Designing a minibinder against ADP-ribose pyrophosphatase

The target is ADP-ribose pyrophosphatase, an enzyme that splits ADP-ribose into AMP and ribose 5-phosphate.

Target sequence, which may be one domain of the protein: MTIKDTPEEWEIRGTETPFVGNKTSVRTDEVVMPDGSVVRRDYQVHPGSVAVLALDDEDRVLLIRQYRHPVRQKLWEIPAGLLDVPGENPLHAAQRELYEEAHVKAEDWRVLTDVYTTPGGCDEAIRIFLARGLSEAQEERFEVEDEEADMEHARVPVASLVQGVLAGELHNNCLVVGVLSLVAARASGGLDGLRAAEAEWPARPFEA

Starting sequence of the 70-residue minibinder: GEEKKEILEFLDENPQVKKVVKYYSKKVKKAIDDGNDKDVKYFEYPVISLLKDNGFESEDDMYEVIEEFQ

Co-folded model of the target and the binder:
């Protein structure tokens, strides 16, 4: 392949954090341009995320539903979590999120795709895993206060999700990218050629 | 062993890591009570991996930490 993203870092002459909120910080770098000028770049700092497209033997994807205040919507999503636990392997984080949010385990894990969500304004990188060979967690439902029992969950056929995406009815980025990547992978040689679950992650947020 | 104390101090200083260790440790307890050896390993491994990635080496001490939070 002749088209490939590459790491690069232009000179940074100074850095500050002009905003620190409850859940968000903004960093400003003074970056030296190729013409020698210095430009200020503001962006959100993000720890990165993992998401899981969990596919069952009936070609259905496990979904959860979550209110997203910035967009004032309840969105159908695939299970996802922040990489904000020091030392936690991204695959293990994804396995934990699947278990916590959907109450399932999976035997087969592959990297489906890696994306930057909004690289013009945020350094968030997401790794989306494909998980297959699902089995239900053996948790008894003895706790009537279990909030996971009250969460909206669904198993939805891939074809229905594709229709929903193309009709403009589904908007969560991991769900949209994940489902369309799954379909593309099937068309491009099948799922057995996907990268191993612990493959290198070239799109990971910058590390010194 | 000697590493157990160091791990516990590390967890006290890193609440987000401690929360994950507690979560898995309770699942390990449940799996033991159910006689489900496969699930015991399934929930122990992420703790062992997490602690190794934070620089600890003694698996025996890591298992003792898991016991501590059950």
């Amino acid at each position: 392949m002749t088209i490939k993203d590459t790491p690069e870092e232009w000179e940074i002459r100074g850095t500050e954090t002009p905003f620190v909120g409850n859940k968000t910080s903004v960093r400003t770098d003074e970056v030296v341009m190729p013409d020698g000028s210095v430009v200020r770049r503001d962006y959100q700092v993000h720890p990165g995320s993992v998401a899981v497209l969990a596919l069952d033997d009936e070609d259905r994807v496990l979904l959860i539903r979550q209110y997203r205040h910035p967009v004032r919507q309840k969105l159908w999503e695939i299970p996802a979590g922040l990489l904000d636990v020091p030392g936690e392997n991204p695959l293990h984080a994804a396995q934990r999120e699947l278990y916590e949010e959907a109450h399932v385990k999976a035997e087969d894990w592959r990297v489906l795709t890696d994306v930057y969500t909004t690289p013009g304004g945020c350094d968030e990188a997401i790794r989306i895993f494909l998980a297959r060979g699902l089995s239900e967690a053996q948790e008894e439902r003895f706790e009537v206060e279990d909030e996971e029992a009250d969460m909206e969950h669904a198993r939805v056929p891939v074809a229905s999700l594709v229709q929903g995406v193309l009709a403009g009815e589904l908007h969560n980025n991991c769900l949209v990218v994940g489902v369309l990547s799954l379909v593309a992978a099937r068309a491009s040689g099948g799922l057995d050629g996907l990268r191993a679950a612990e493959a290198e992650w070239p799109a990971r947020p910058f590390e010194a | 062993g000697e590493e157990k104390k160091e791990i516990l101090e590390f967890l006290d200083e890193n609440p987000q890591v401690k929360k994950v260790v507690k979560y898995y440790s309770k699942k390990v307890k449940k799996a033991i009570d159910d006689g489900n050896d496969k699930d015991v390993k399934y929930f122990e491994y992420p703790v062992i991996s997490l602690l190794k990635d934070n620089g600890f080496e003694s698996e025996d001490d890591m298992y003792e930490v898991i016991e501590e939070f059950q």

The site on the target includes a helix bearing H92, Q95, R96, Y99 and E100, a strand bearing K105 to E107, and loop stretches at D84 to N89 and Q138 to E145. Any residue numbered 70 or lower below belongs to the binder. All structures and outcomes here are computed predictions, plausible but not checked by measurement. Each trial makes one or two swaps in the parent sequence, meaning the best design so far, and is compared with it.

1. What does N54I, in the binder's third helix, do? Result: it is predicted to weaken binding, and the parent sequence stays. A polar amide gives way to a branched hydrocarbon, but neither design is placed reliably on the target, so contacts cannot explain the loss.

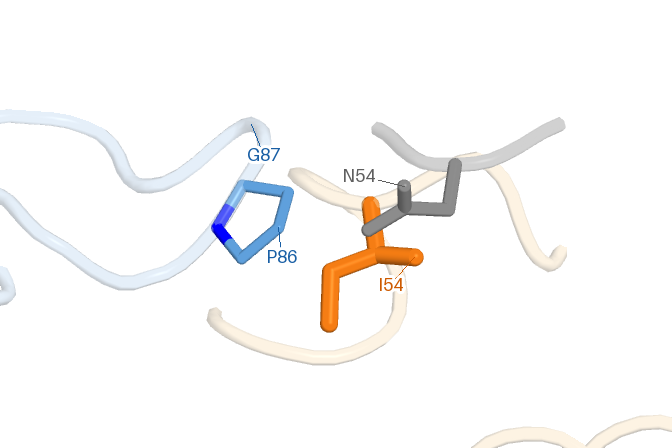
N54I near target P86 and G87, with the old side chain in gray, the new one in orange and target residues in blue. In every panel, a dashed line is a polar contact in that particular model; a bond that most other predictions lack is treated as absent in the text.

2. How does Y23K, in the second helix, fare? Result: the swap is predicted to be damaging and is dropped. It trades an aromatic ring for a flexible, positive side chain. Again, neither design has a dependable bound position to interpret.

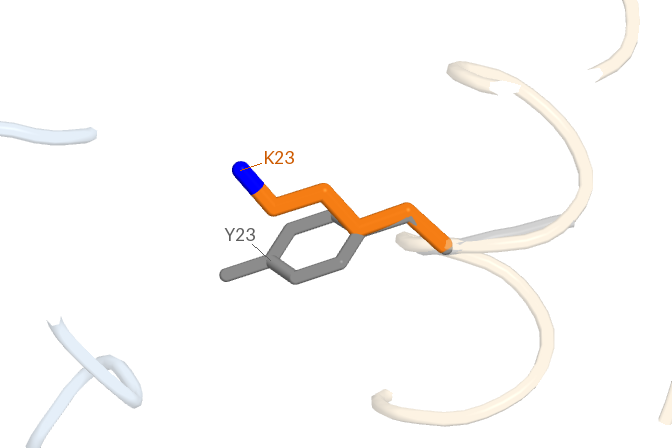
Y23K, with the old binder laid onto the new pose and no target residue close enough to draw.

3. What about arginine there, Y23R? Result: this too is predicted to weaken binding. Arginine spreads its charge over a broader group than lysine, but the binder's placement remains uncertain and the cause unknown. The start is still the parent sequence.

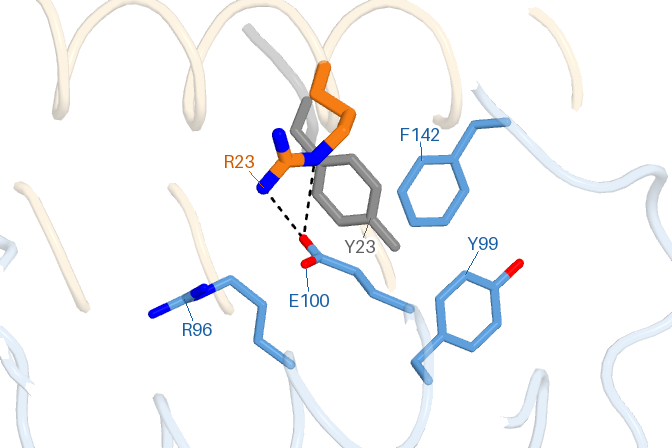
Y23R with target R96, Y99, E100 and F142.

4. What happens with D53G, in the third helix? Result: it is predicted to strengthen binding and is carried forward. The binder now takes a defined position, with G53 just brushing target G87. Glycine usually costs a helix some stability, so one inference is that shedding aspartate's bulk or charge helps the binder approach this target loop.

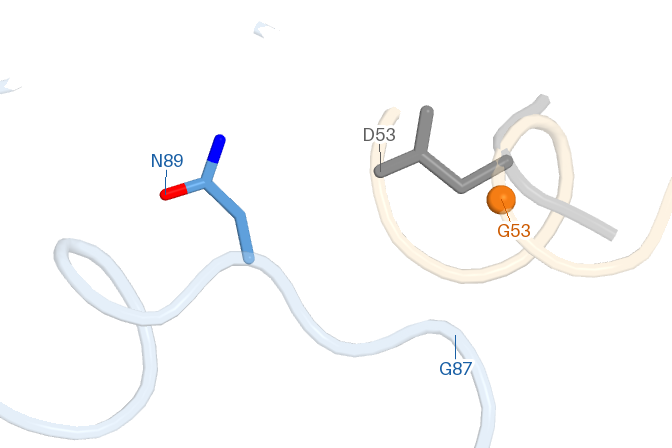
D53G beside target G87 and N89.

5. How does the third helix take P46L? Result: the swap is predicted to be damaging and is not kept. P46 rests against target H92, whereas the leucine variant has no reliable placement. Leucine generally suits helices better, but proline's compact ring may fit this histidine more closely.

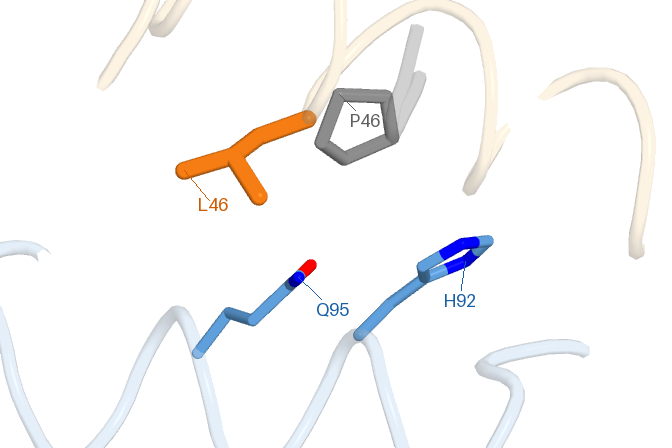
P46L with target H92 and Q95.

6. Does Q16M, in the second helix, make a difference? Result: it is predicted to be tolerated, with no gain, so the parent sequence stays. Glutamine and methionine both only graze target D84 and V85, which may be why the choice matters little. Elsewhere, binder K30 loses contact with target E139.

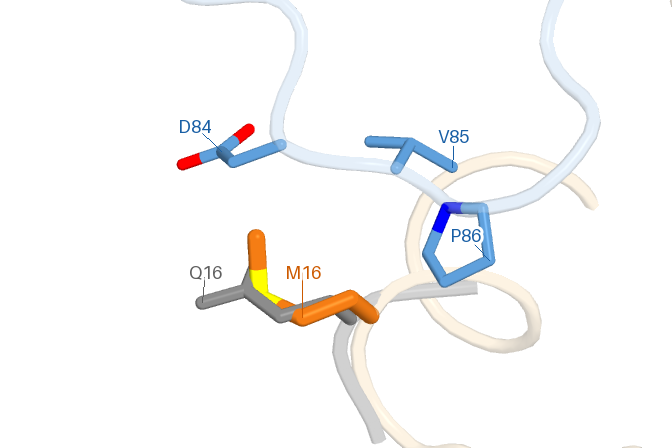
Q16M near target D84, V85 and P86.

7. What comes of Y23H+D39Y? Result: the pair is predicted to weaken binding greatly and is discarded. In the parent sequence, Y23 lies against target R96 and E100, and D39, in the third helix, forms a salt bridge with target K105. The variant cannot be placed with confidence. Losing that charge pair is a plausible cause, but the swaps cannot be judged separately.

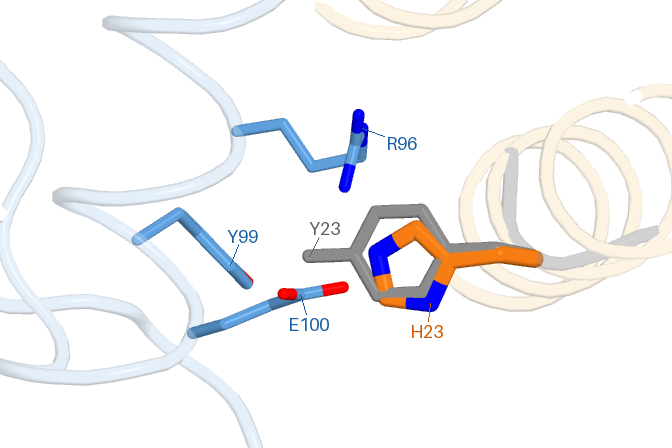
Y23H with target R96, Y99 and E100, the variant laid onto the earlier design's pose.

8. What does Y23K do now that G53 is present? Result: predicted binding is about unchanged, and the swap is not adopted. Position 23 leaves target R96 and E100 for F142. Binder L50 gains contact with target V85, while K30 parts from target E139, and these changes may cancel. Comparison with trial 2 shows that a swap's effect depends on the sequence around it.

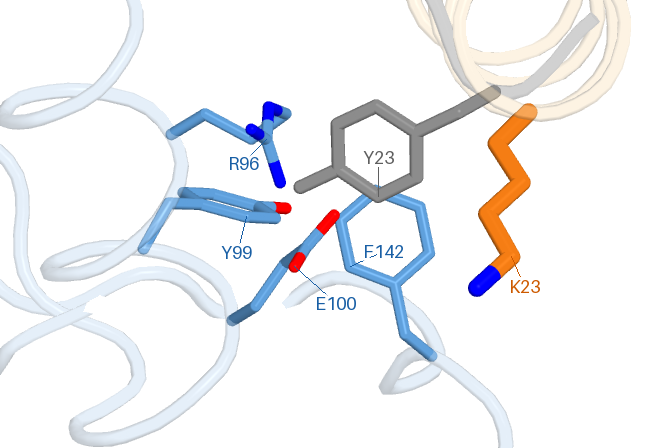
Y23K with target R96, Y99, E100 and F142.

9. What is the effect of S58D, in a binder loop? Result: it is predicted to be tolerated, and the parent sequence is unchanged. Neither serine nor aspartate keeps a lasting contact with the target, so the added charge probably has little to act on.

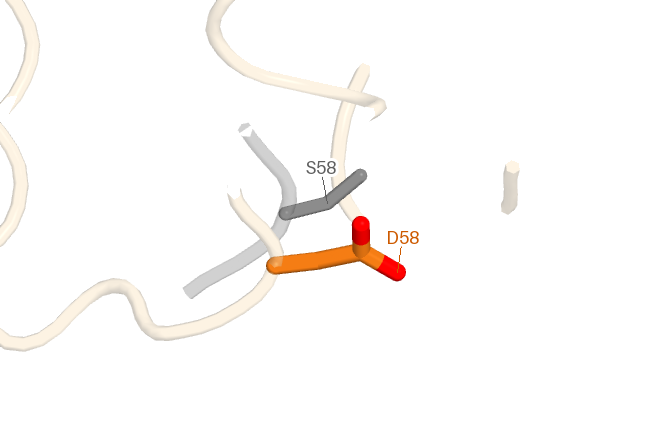
S58D, with no target residue near enough to draw.

10. How does Y23E+K27L, both in the second helix, turn out? Result: it is predicted to strengthen binding greatly and becomes the parent sequence. The old K27 forms a salt bridge with target E139, while L27 nestles against target Y99, E139 and F142. Position 23 moves from target R96 and E100 onto F142, its new negative charge still close to that of E100, and binder K30 loses contact with E139. Covering the aromatic residues with leucine may outweigh these electrostatic costs, though neither swap is tested alone.

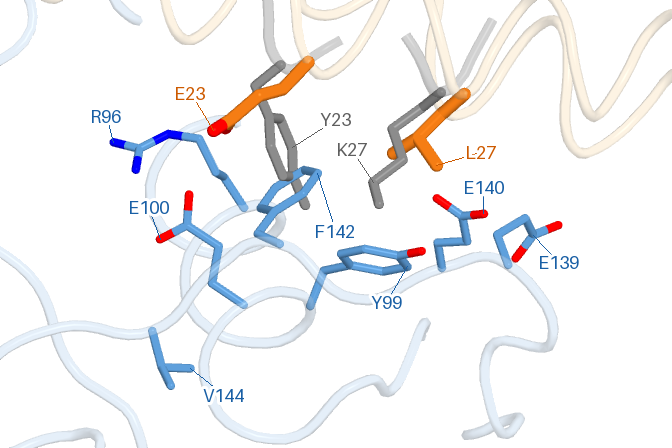
Y23E+K27L with target residues including R96, Y99, E100, E139 and F142.

11. What does P46L do in this parent sequence? Result: it is predicted to be very damaging, so proline stays. Leucine still meets target H92, but binder K38 loses its salt bridge with target E107, while K30 regains target E139. The larger side chain may shift the binder enough to disturb contacts farther along the helix.

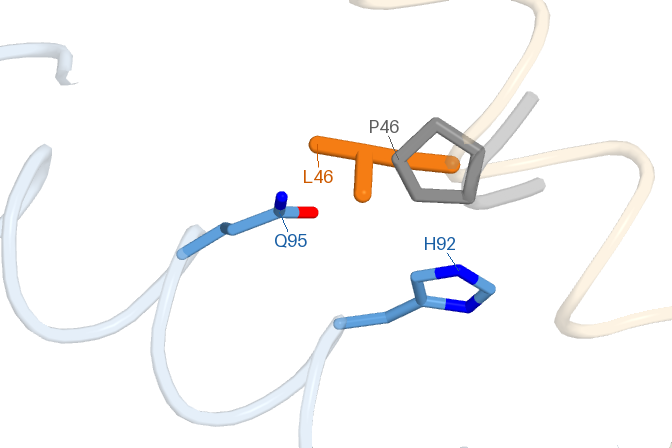
P46L beside target H92 and Q95.

12. What follows from F43L, in the third helix? Result: a large weakening of binding is predicted, and the swap is dropped. F43 touches target Y99 and E139, whereas leucine reaches only Y99. The binder also loses the contacts of L27 with Y99, K38 with E107 and P46 with H92. It gains a hydrogen bond from Y24 to target E100, and K30 forms a salt bridge with target E139, which A31 also touches. The phenylalanine ring seems to hold the interface in an arrangement that these gains cannot replace.

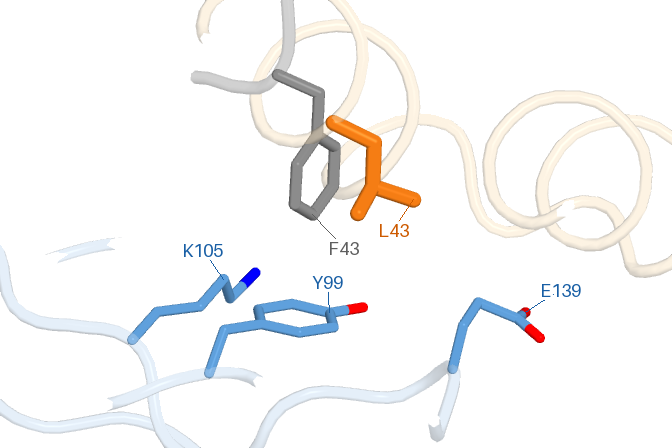
F43L with target Y99, K105 and E139.

13. How does E23R+F43D fare? Result: the combination is predicted to be very damaging and is not kept. R23 keeps target F142 and replaces the like-charge pairing at E100 with a salt bridge. D43 forms a salt bridge with target K105 but gives up Y99 and E139, and binder K30 picks up target Q138. Given trial 12, losing the ring is the likelier culprit, although this pair cannot settle that.

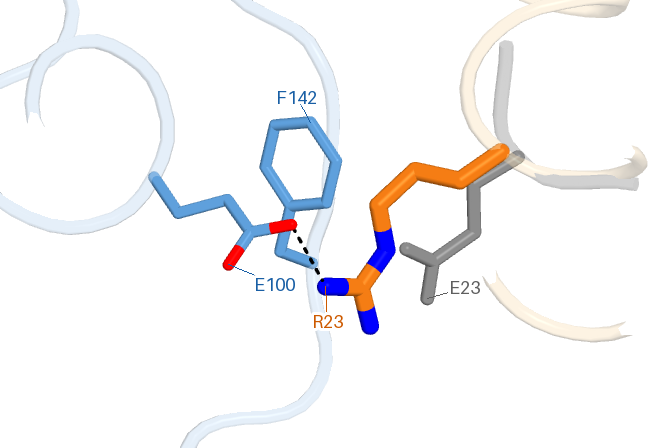
E23R with target E100 and F142.

14. And what of E23K+P46L? Result: it is predicted to weaken binding, and the parent sequence stands. K23 keeps target F142 and forms a salt bridge with E100, while L46 stays on target H92. Binder Y24, K30 and Y45 gain contacts with target E100, E140 and H92 respectively, but K38, S49 and L50 lose theirs with E107, H92 and G87. The setback is smaller than for P46L alone, suggesting that lysine at 23 partly compensates.

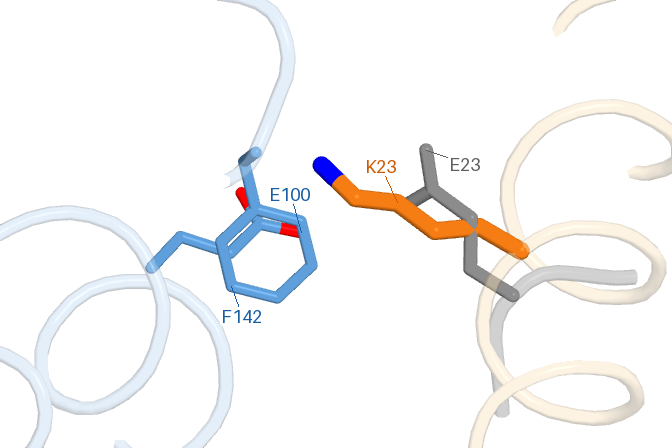
E23K with target E100 and F142.

15. What happens with Y42V+G53R, both in the third helix? Result: binding is predicted to weaken sharply, and neither swap is retained. Y42 lies along target K105 and G53 skims target G87, but the variant has no trustworthy placement. Valine may be too short to replace the ring, arginine may crowd the target loop, or both.

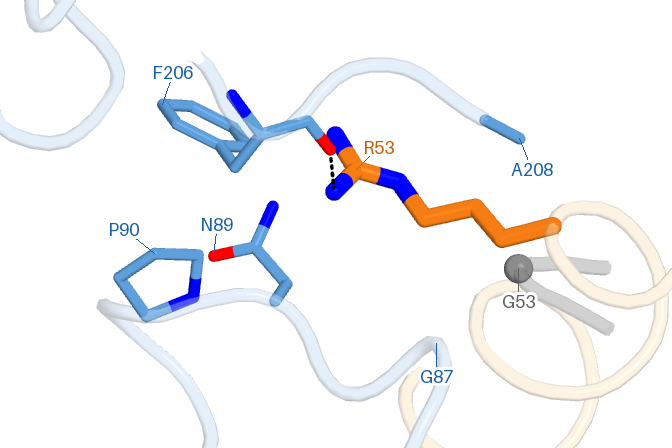
G53R with target G87, N89, P90, F206 and A208.

16. What does D39L do? Result: it is predicted to be very damaging, so aspartate remains. D39 forms a salt bridge with target K105, although it also sits near the negative E139. Leucine removes both the attraction and the repulsion, and the binder's position becomes uncertain. The attraction appears to matter more, which also fits trial 7.

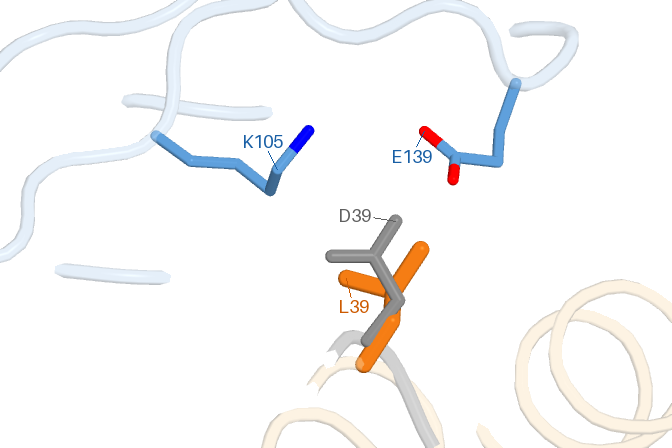
D39L with target K105 and E139.

17. How does the second helix take Y24H? Result: the swap is predicted to be advantageous and joins the parent sequence. Tyrosine contacts target R96 and F142, while histidine keeps only R96. Elsewhere, binder D39 settles against target K105 and Y42 against Q95. The smaller ring may let the neighbouring helix seat more closely.

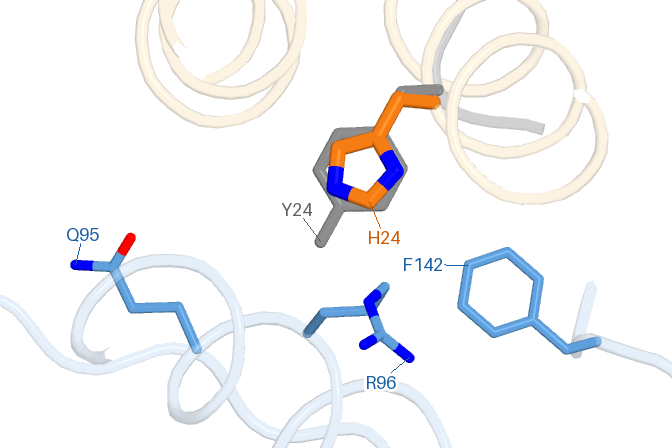
Y24H with target Q95, R96 and F142.

18. What comes of V17F+S49N? Result: the pair is predicted to weaken binding greatly and is set aside. V17, in the second helix, sits against target P86, and S49, in the third, hydrogen-bonds to target H92. The variant is no longer placed reliably. Both new side chains are larger, so crowding is possible, but either could be responsible.

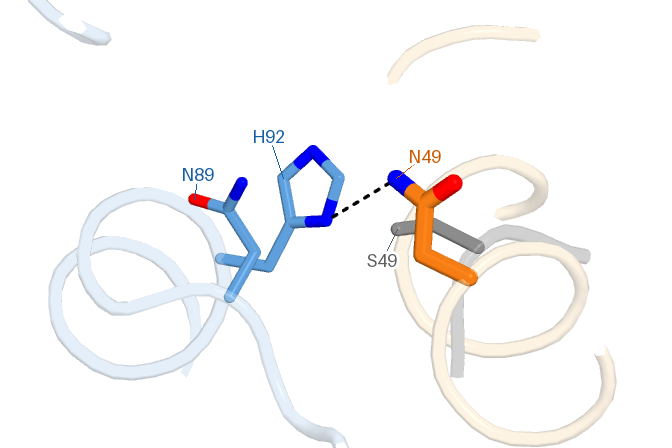
S49N with target N89 and H92.

The best design overall comes from trial 17 and carries Y23E+Y24H+K27L+D53G. It is predicted to bind far more strongly than the start, and its interface is modelled with confidence.

Final sequence: GEEKKEILEFLDENPQVKKVVKEHSKLVKKAIDDGNDKDVKYFEYPVISLLKGNGFESEDDMYEVIEEFQ

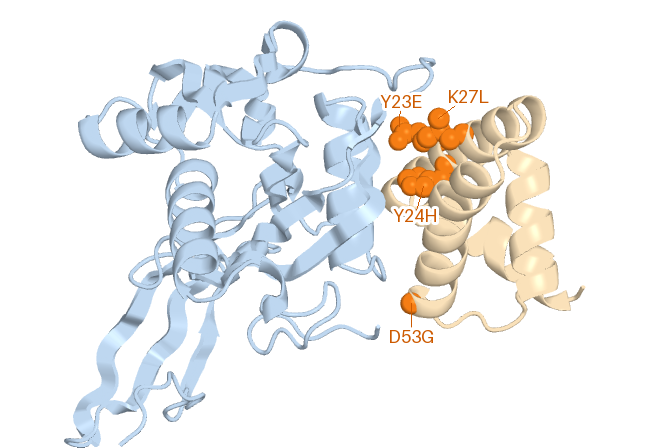
The whole final complex, with the target in pale blue, the binder in pale orange and the side chains that differ from the start as orange spheres.

What does this target want from a binder? The predictions favor two helices with a nonpolar centre: leucine at 27 against target Y99 and F142, and phenylalanine at 43 against Y99 and K105. Beside it, they favor an acidic side chain at 39 for target K105. The best model also pairs binder K38 with target E107, while Y42 lies against target Q95 and K105 and hydrogen-bonds to the backbone of A106.

Around target H92, the favored design has proline at 46, tyrosine at 45 and a small hydrogen-bonding serine at 49. Binder Q16, V17, V20 and L50 cover the target loop from V85 to E88, and N54 hydrogen-bonds to the backbone of P86. Glycine is preferred to aspartate at 53, and histidine to tyrosine at 24, facing target R96. Position 23 is less settled, since glutamate arrives only with L27 and lysine may serve there too.

The predictions argue against replacing F43, P46 or D39 with leucine, putting isoleucine at 54, and giving up central aromatic contact in exchange for extra salt bridges.